User: Which surface does this 67-residue minibinder cover on its target, an ATP-dependent zinc protease from Gammaproteobacteria?

Target: MINTKNKTLIGSREVIFFPQLGITLRAKIDTGAKTSSLHATHLQVIEKNDQEWVSFTTLTEAKGKTSSVHCEFPVYDHRQVRSSNGQAHWRYVIEAEILLGKTKQKIELTLADRSKMQYPMLLGRTAMNQHFLVAPGKTYLQGSLSPFVSLENKCT

Starting binder: SILSIKNEIGMAMNFVFADEPDNAKIVKELYEELESFNEKELKRALKIMKELVPIVKEIEKEEKEKQ

Here is the predicted structure of the unmutated complex.
Amino acid sequence: MINTKNKTLIGSREVIFFPQLGITLRAKIDTGAKTSSLHATHLQVIEKNDQEWVSFTTLTEAKGKTSSVHCEFPVYDHRQVRSSNGQAHWRYVIEAEILLGKTKQKIELTLADRSKMQYPMLLGRTAMNQHFLVAPGKTYLQGSLSPFVSLENKCT
Amino acid sequence: SILSIKNEIGMAMNFVFADEPDNAKIVKELYEELESFNEKELKRALKIMKELVPIVKEIEKEEKEKQ
Repeated sequence: MINTKNKTLIGSREVIFFPQLGITLRAKIDTGAKTSSLHATHLQVIEKNDQEWVSFTTLTEAKGKTSSVHCEFPVYDHRQVRSSNGQAHWRYVIEAEILLGKTKQKIELTLADRSKMQYPMLLGRTAMNQHFLVAPGKTYLQGSLSPFVSLENKCT
Repeated sequence: SILSIKNEIGMAMNFVFADEPDNAKIVKELYEELESFNEKELKRALKIMKELVPIVKEIEKEEKEKQ
């Protein structure tokens, strides 16, 4: 029997905080995707202390605005991933901590240019399995980009 | 929970510092200071953030009226 007592309920969209990057962004909660994805542009591989790092630009969202943020983070992996249209692409992967509601975890994130997508981040099944139940008809159950706003009034 | 308090503070810091040129760096550095806080200290920090958010909104309203 699967124990659901301590699982956090999340909607189809949530706000995620990345303490190692200092950013918050809206994520699409996608049960059809295995691995999570984070918006990245201007991606370059660099070397620090005999280890590969990736340098990239991503986004932070606050106050109804979006700002570009430069990040450098250790490379976790470099692998081919298949997009929703079936094409395979080489993607760099980072492993970063996220906070979503009462849950902190390290997740794998493929880095991709999501500038044409509605959301700068996609949360996949590997990030959901241990901690979350999904209510697909709800959004922002764990908070919005407007801090300290009642959840009952978030969907107008 | 301690983690939900840390998350609320992190999201509030992103709101408070959103207009700063180095906002993500400021938020990262401030969050690193919170990692050593106990639950009592975190609850106090959260109360402070709840007081700061309306002040930031009022400052923005005043700047808008001067334009």

Reply: Its three helices cover a largely nonpolar strand surface around the target's Val15, Phe17 and Leu99, plus loops bearing Lys63, Pro147 and Phe148. Nothing here has been made or assayed, so structures and outcomes alike are computed.

User: The first step puts arginine in place of the binder's Met49, which rests on the target's Phe148. Is the predicted effect on affinity positive, negative or null?

Reply: Negative. Arginine only grazes Phe148, and the binder's Ala12 and Leu46 lose that ring too. A charged group probably suits this oily patch poorly. The starting design remains the baseline, the best so far, which changes only when an edit beats it.

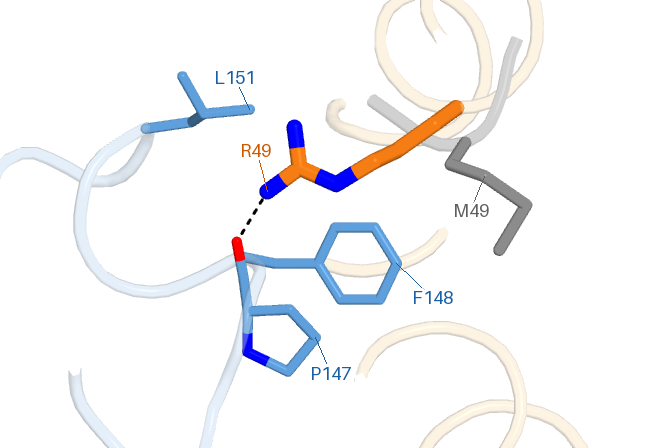
Arginine in place of Met49 near the target's Phe148, with the old side chain gray, the new one orange and target residues blue. The close-ups each come from a single predicted structure, whose polar contacts are dashed; the discussion ignores those that don't recur across predictions.

User: The binder's Asn23 brushes the target's Thr60, Ser67 and Val69. True or false: aspartate in its place is predicted to favor binding.

Reply: False; it strongly disfavors it. No reliable bound arrangement emerges, so there are no new contacts to interpret. Burying a charge here may be costly.

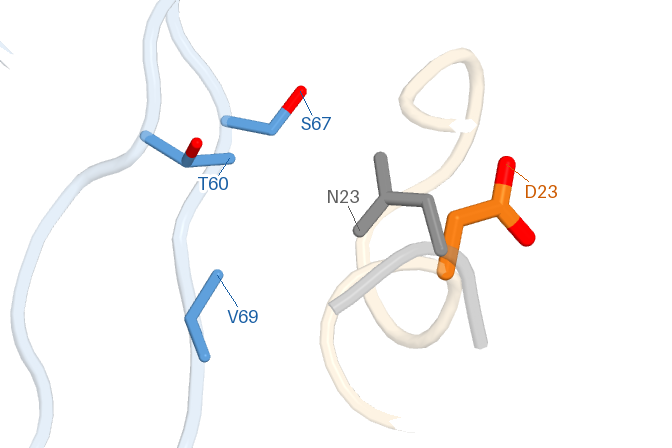
Aspartate in place of Asn23, with the target's Thr60, Ser67 and Val69.

User: Does tyrosine in place of the binder's Leu3, which lies against the target's Lys102 and Lys104, improve the modelled fit?

Reply: Yes, predicted binding improves. Tyrosine keeps Lys104 and trades Lys102 for the target's Leu99, a nonpolar contact that may help in this setting. Tyr3 joins the baseline.

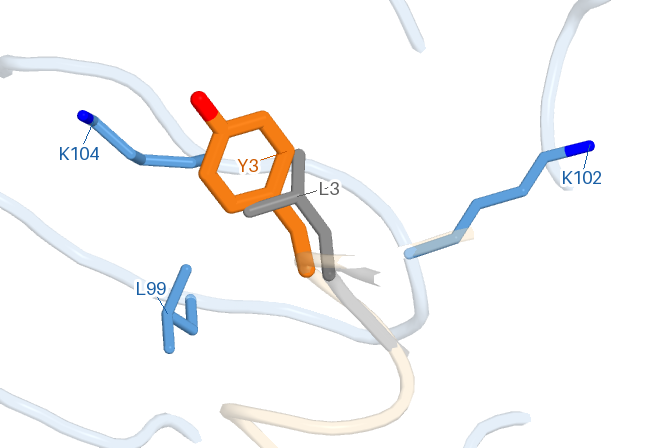
Tyrosine in place of Leu3, with the target's Leu99, Lys102 and Lys104.

User: The binder's Ala24 touches the target's Val69. What does proline in its place do to the complex's predicted strength?

Reply: It weakens it greatly, despite adding contacts with the target's Gly22 and Ile23. Proline's rigid backbone and missing amide hydrogen may distort the binder's second helix.

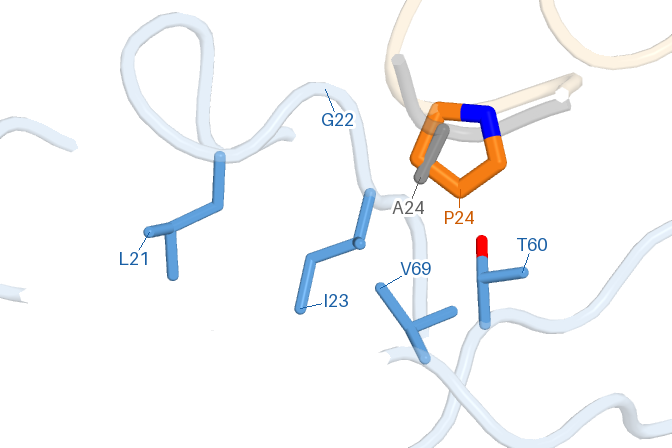
Proline in place of Ala24, with the target's Gly22, Ile23 and Val69.

User: Next is leucine in place of the binder's Gly10, which skims the target's Phe17 and Thr24. Which way does computed affinity move, if at all?

Reply: Down. Leucine settles against Phe17, but the binder's Asn14 shifts its hydrogen bond from the target's Thr60 to the backbone of Glu61. The added bulk may nudge the first helix out of position.

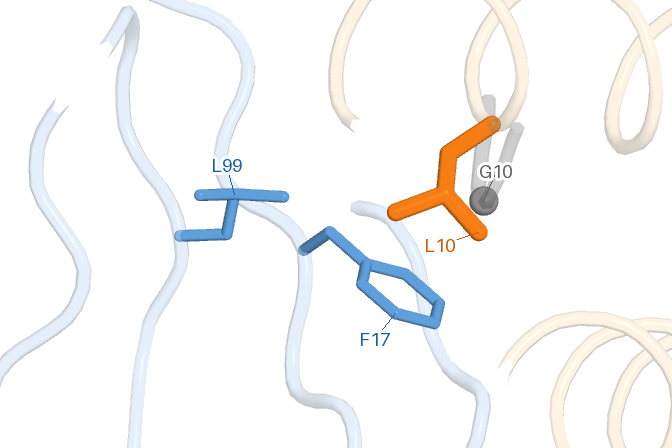
Leucine in place of Gly10, with the target's Phe17 and Leu99.

User: The binder's Phe15 contacts the target's Lys63 and Phe148. True or false: valine in its place should favor binding in the model.

Reply: False; predicted binding falls sharply. Valine retains only Lys63. It is probably too short to span both loops, and its branched shape suits helices poorly.

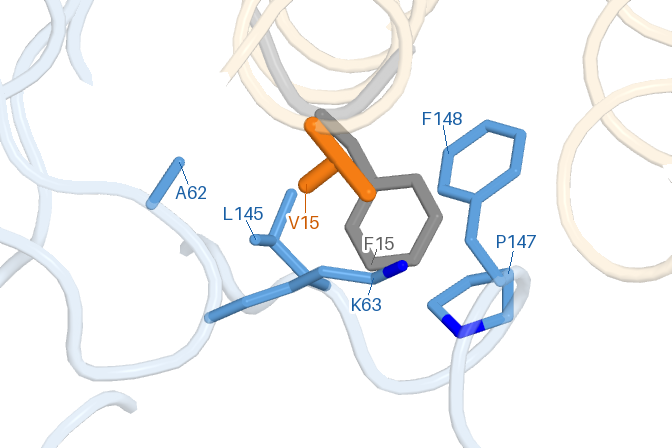
Valine in place of Phe15, with the target's Lys63, Pro147 and Phe148.

User: The binder's Glu8 has no consistent partner on the target. Does phenylalanine in its place improve complementarity?

Reply: No, predicted binding worsens. The ring reaches the target's Pro147, and the binder's Asn14 and Phe15 gain hydrogen bonds, so the contacts don't explain the loss.

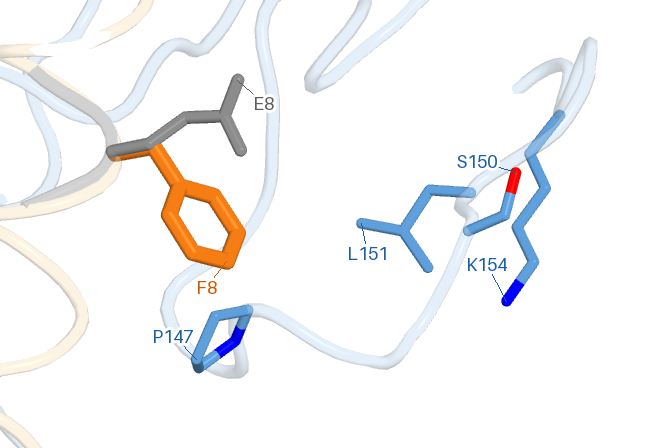
Phenylalanine in place of Glu8, with the target's Pro147 and Leu151.

User: How does tyrosine in place of the binder's Met11, which sits against the target's Val15 and Pro147, affect modelled strength?

Reply: It drops steeply. Tyrosine keeps both partners, adds the target's Phe17 and Thr24, and hydrogen bonds to Val15's backbone. Those gains may conceal crowding, with a stiff ring fitting less comfortably than flexible methionine.

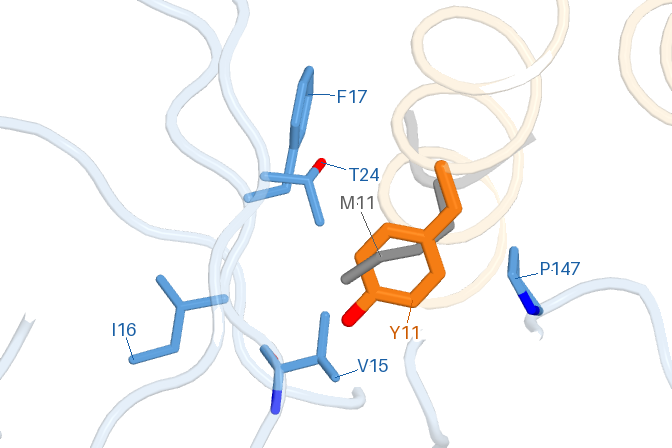
Tyrosine in place of Met11, with the target's Val15, Phe17, Thr24 and Pro147.

User: The binder's Lys50 now leans on the target's Leu151. Is the expected effect of alanine in its place positive, negative or null?

Reply: Positive. Alanine meets the target's Phe148, and the binder's Val53 gains Pro147, although its Phe15 loses Phe148. Removing a long, charged side chain may let the third helix sit better on this nonpolar patch. Ala50 is carried forward alongside Tyr3.

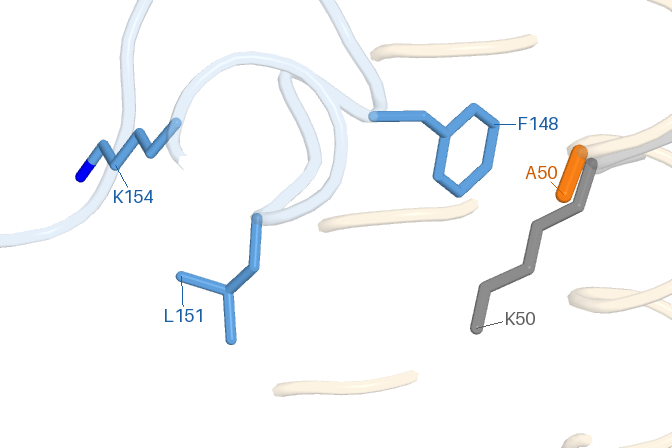
Alanine in place of Lys50, with the target's Phe148 and Leu151.

User: The binder's Tyr31 covers the target's Phe17, Pro19 and Leu99. True or false: isoleucine in its place is expected to favor binding.

Reply: False; the predicted loss is large. Isoleucine holds Phe17 and Pro19 but misses Leu99, and the binder's Asn14 changes hydrogen bond partners. This patch seems to need the ring's reach as well as its hydrophobicity.

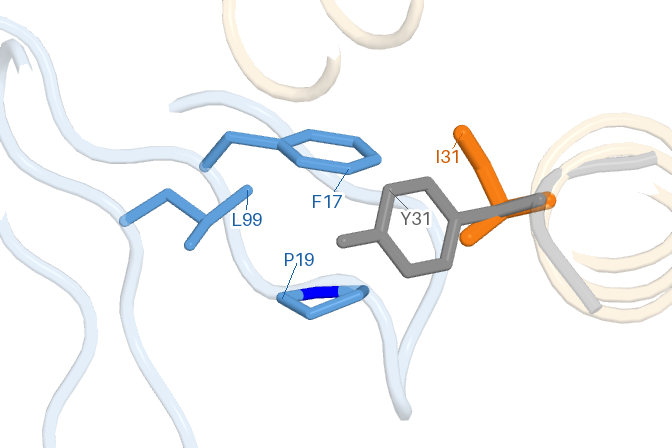
Isoleucine in place of Tyr31, with the target's Phe17, Pro19 and Leu99.

User: The binder's Asn7 touches the target's Leu99 and hydrogen bonds to Gly101's backbone. Does tyrosine in its place make a better fit?

Reply: Yes, computed binding improves. Tyrosine lies against the target's Val15, Leu99, Leu100, Gly101 and Gln142, hydrogen bonding to Val15's backbone instead. It likely fills spare room while still satisfying a polar group. The baseline now carries Tyr3, Tyr7 and Ala50.

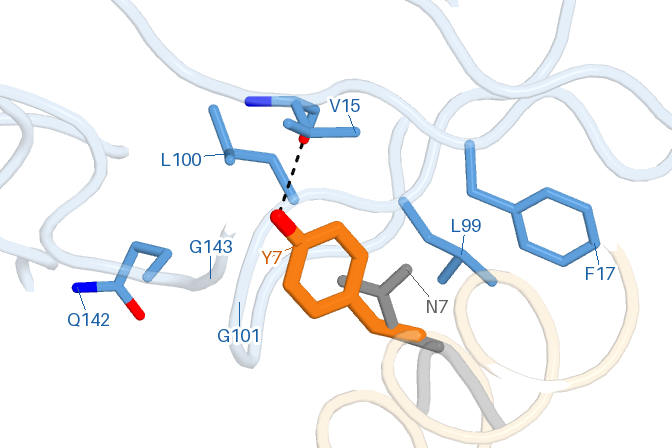
Tyrosine in place of Asn7, with the target's Val15, Leu99, Gly101 and Gln142.

User: The binder's Lys43 makes no lasting target contact. What does arginine in its place do to predicted strength?

Reply: Nothing notable. Arginine also stays clear of the target and preserves the charge, so presumably little changes. Lys43 stays.

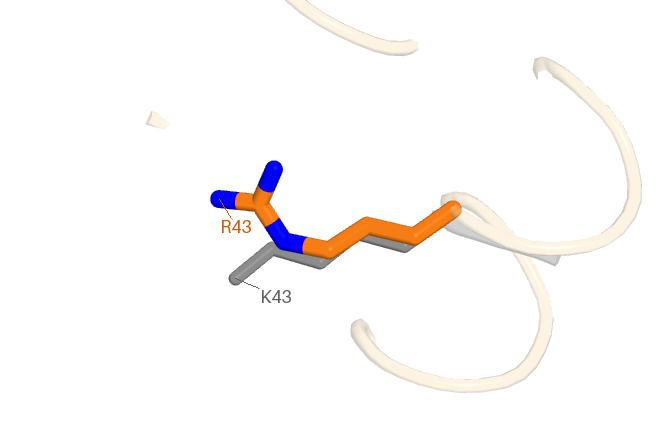
Arginine in place of Lys43, with no target residue near enough to draw.

User: In this baseline, the binder's Glu8 lightly touches the target's Phe148, Leu151 and Lys154. Is tryptophan in its place positive, negative or null for modelled affinity?

Reply: Null. It spreads over the target's Gly143, Ser150, Leu151 and Lys154, but contacts at this rim seem to earn little.

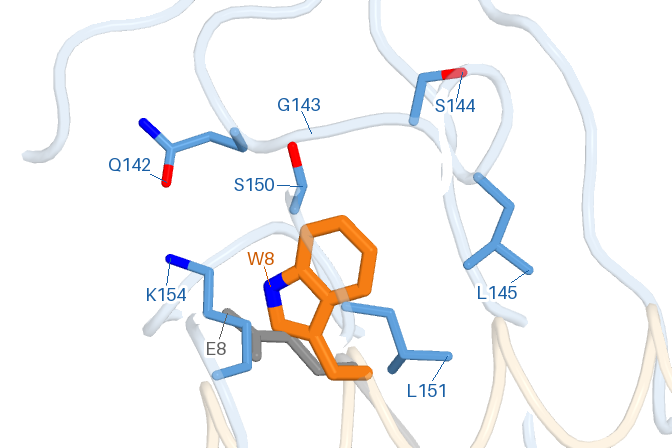
Tryptophan in place of Glu8, with the target's Gly143, Ser150, Leu151 and Lys154.

User: True or false: aspartate in place of that same loosely engaged Glu8 is predicted to favor binding.

Reply: False; it leaves binding about the same. Aspartate forms a salt bridge with the target's Lys154, but an exposed ion pair may barely repay the water it displaces.

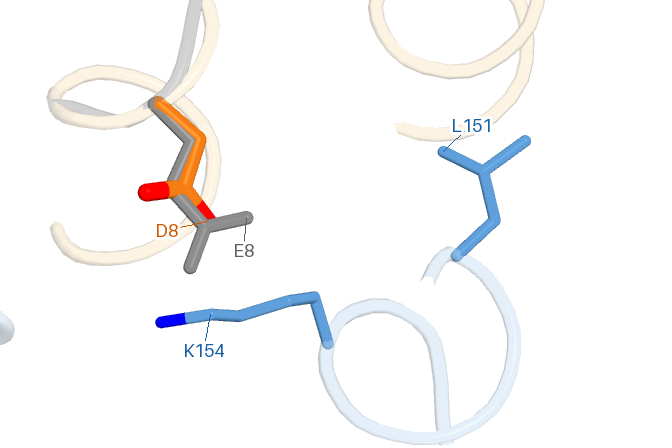
Aspartate in place of Glu8, with the target's Leu151 and Lys154.

User: Does glutamate in place of the binder's Lys57, which just reaches the target's Pro147, improve complementarity?

Reply: No, predicted binding is essentially unchanged. Glutamate touches the target's Val149, and neither side chain forms a salt bridge with the target, which may explain why charge matters little.

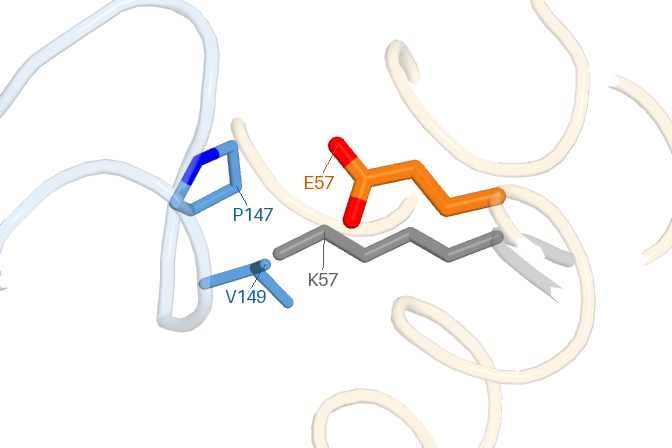
Glutamate in place of Lys57, with the target's Pro147 and Val149.

User: The binder's Tyr3 now contacts the target's Leu99, Lys102 and Lys104. What does restoring leucine in its place do to computed strength?

Reply: Very little. Leucine keeps both lysines and loses Leu99. With the binder's Tyr7 now covering that area, the earlier advantage of Tyr3 may be redundant. The baseline keeps Tyr3.

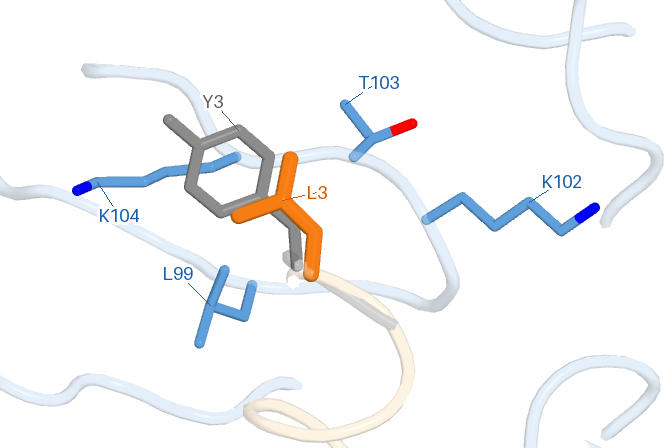
Leucine in place of Tyr3, with the target's Leu99, Lys102 and Lys104.

User: The binder's Ala24 rests on the target's Gly22 and Val69. Is the predicted effect of tyrosine in its place positive, negative or null?

Reply: Null. Tyrosine contacts the target's Ile23 and Val69 and hydrogen bonds to His70's backbone. Bulk is evidently tolerated, which suggests that proline's trouble lies in its backbone.

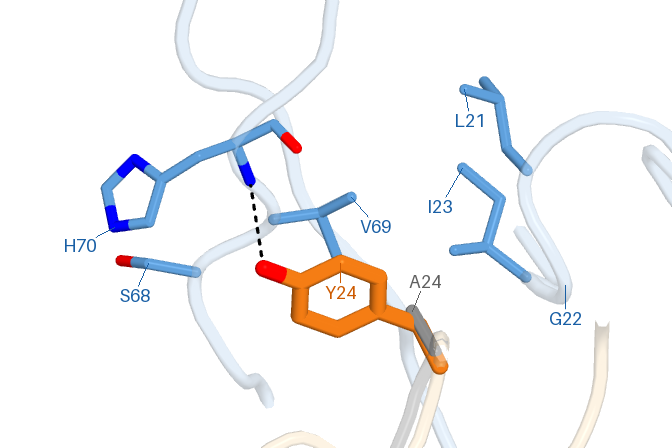
Tyrosine in place of Ala24, with the target's Ile23, Val69 and His70.

User: True or false: alanine in place of the binder's Glu8, with its faint contacts to the target's Phe148, Leu151 and Lys154, favors modelled binding.

Reply: False; predicted binding is unaffected. Alanine makes no stable target contact, suggesting that this position contributes little.

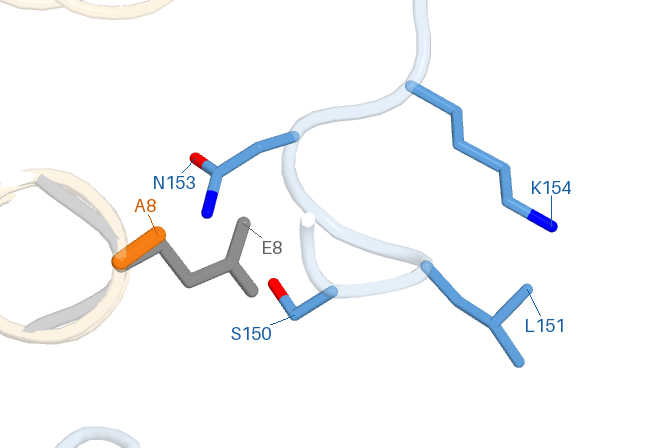
Alanine in place of Glu8, with the target's Leu151 and Lys154.

User: Which design is best overall, and what does this target want?

Reply: The best carries tyrosine in place of Leu3, tyrosine in place of Asn7 and alanine in place of Lys50. It is predicted to bind far better than the start, with a confidently modelled interface.

Final binder: SIYSIKYEIGMAMNFVFADEPDNAKIVKELYEELESFNEKELKRALKIMAELVPIVKEIEKEEKEKQ

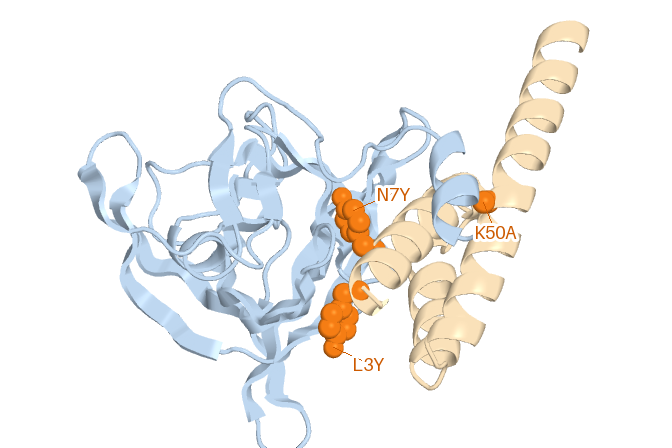
The final complex, with the target pale blue, the binder pale orange and the changed side chains as orange spheres.

The predictions favor aromatic rings at three binder positions: Tyr7 against the target's Val15 and Leu99, Tyr31 across its Phe17, Pro19 and Leu99, and Phe15 beside its Lys63 and Pro147. They prefer a small side chain at binder position 10, flexible methionine at 11, and alanine at 50, near the target's Phe148 and Leu151. Position 3 accepts tyrosine or leucine once Tyr7 is present. The binder's Asn14 hydrogen bond to the target's Thr60 persists, as do salt bridges from its Asp19 and Glu60 to the target's Lys63, though no step edits these residues.

The predictions disfavor aspartate at binder position 23, arginine at 49, proline at 24, added bulk at 10 or 11, and smaller branched side chains at 15 or 31. The edits at 8, 43 and 57 bring no predicted gain, and phenylalanine at 8 brings a loss, so extra contacts alone are a poor guide.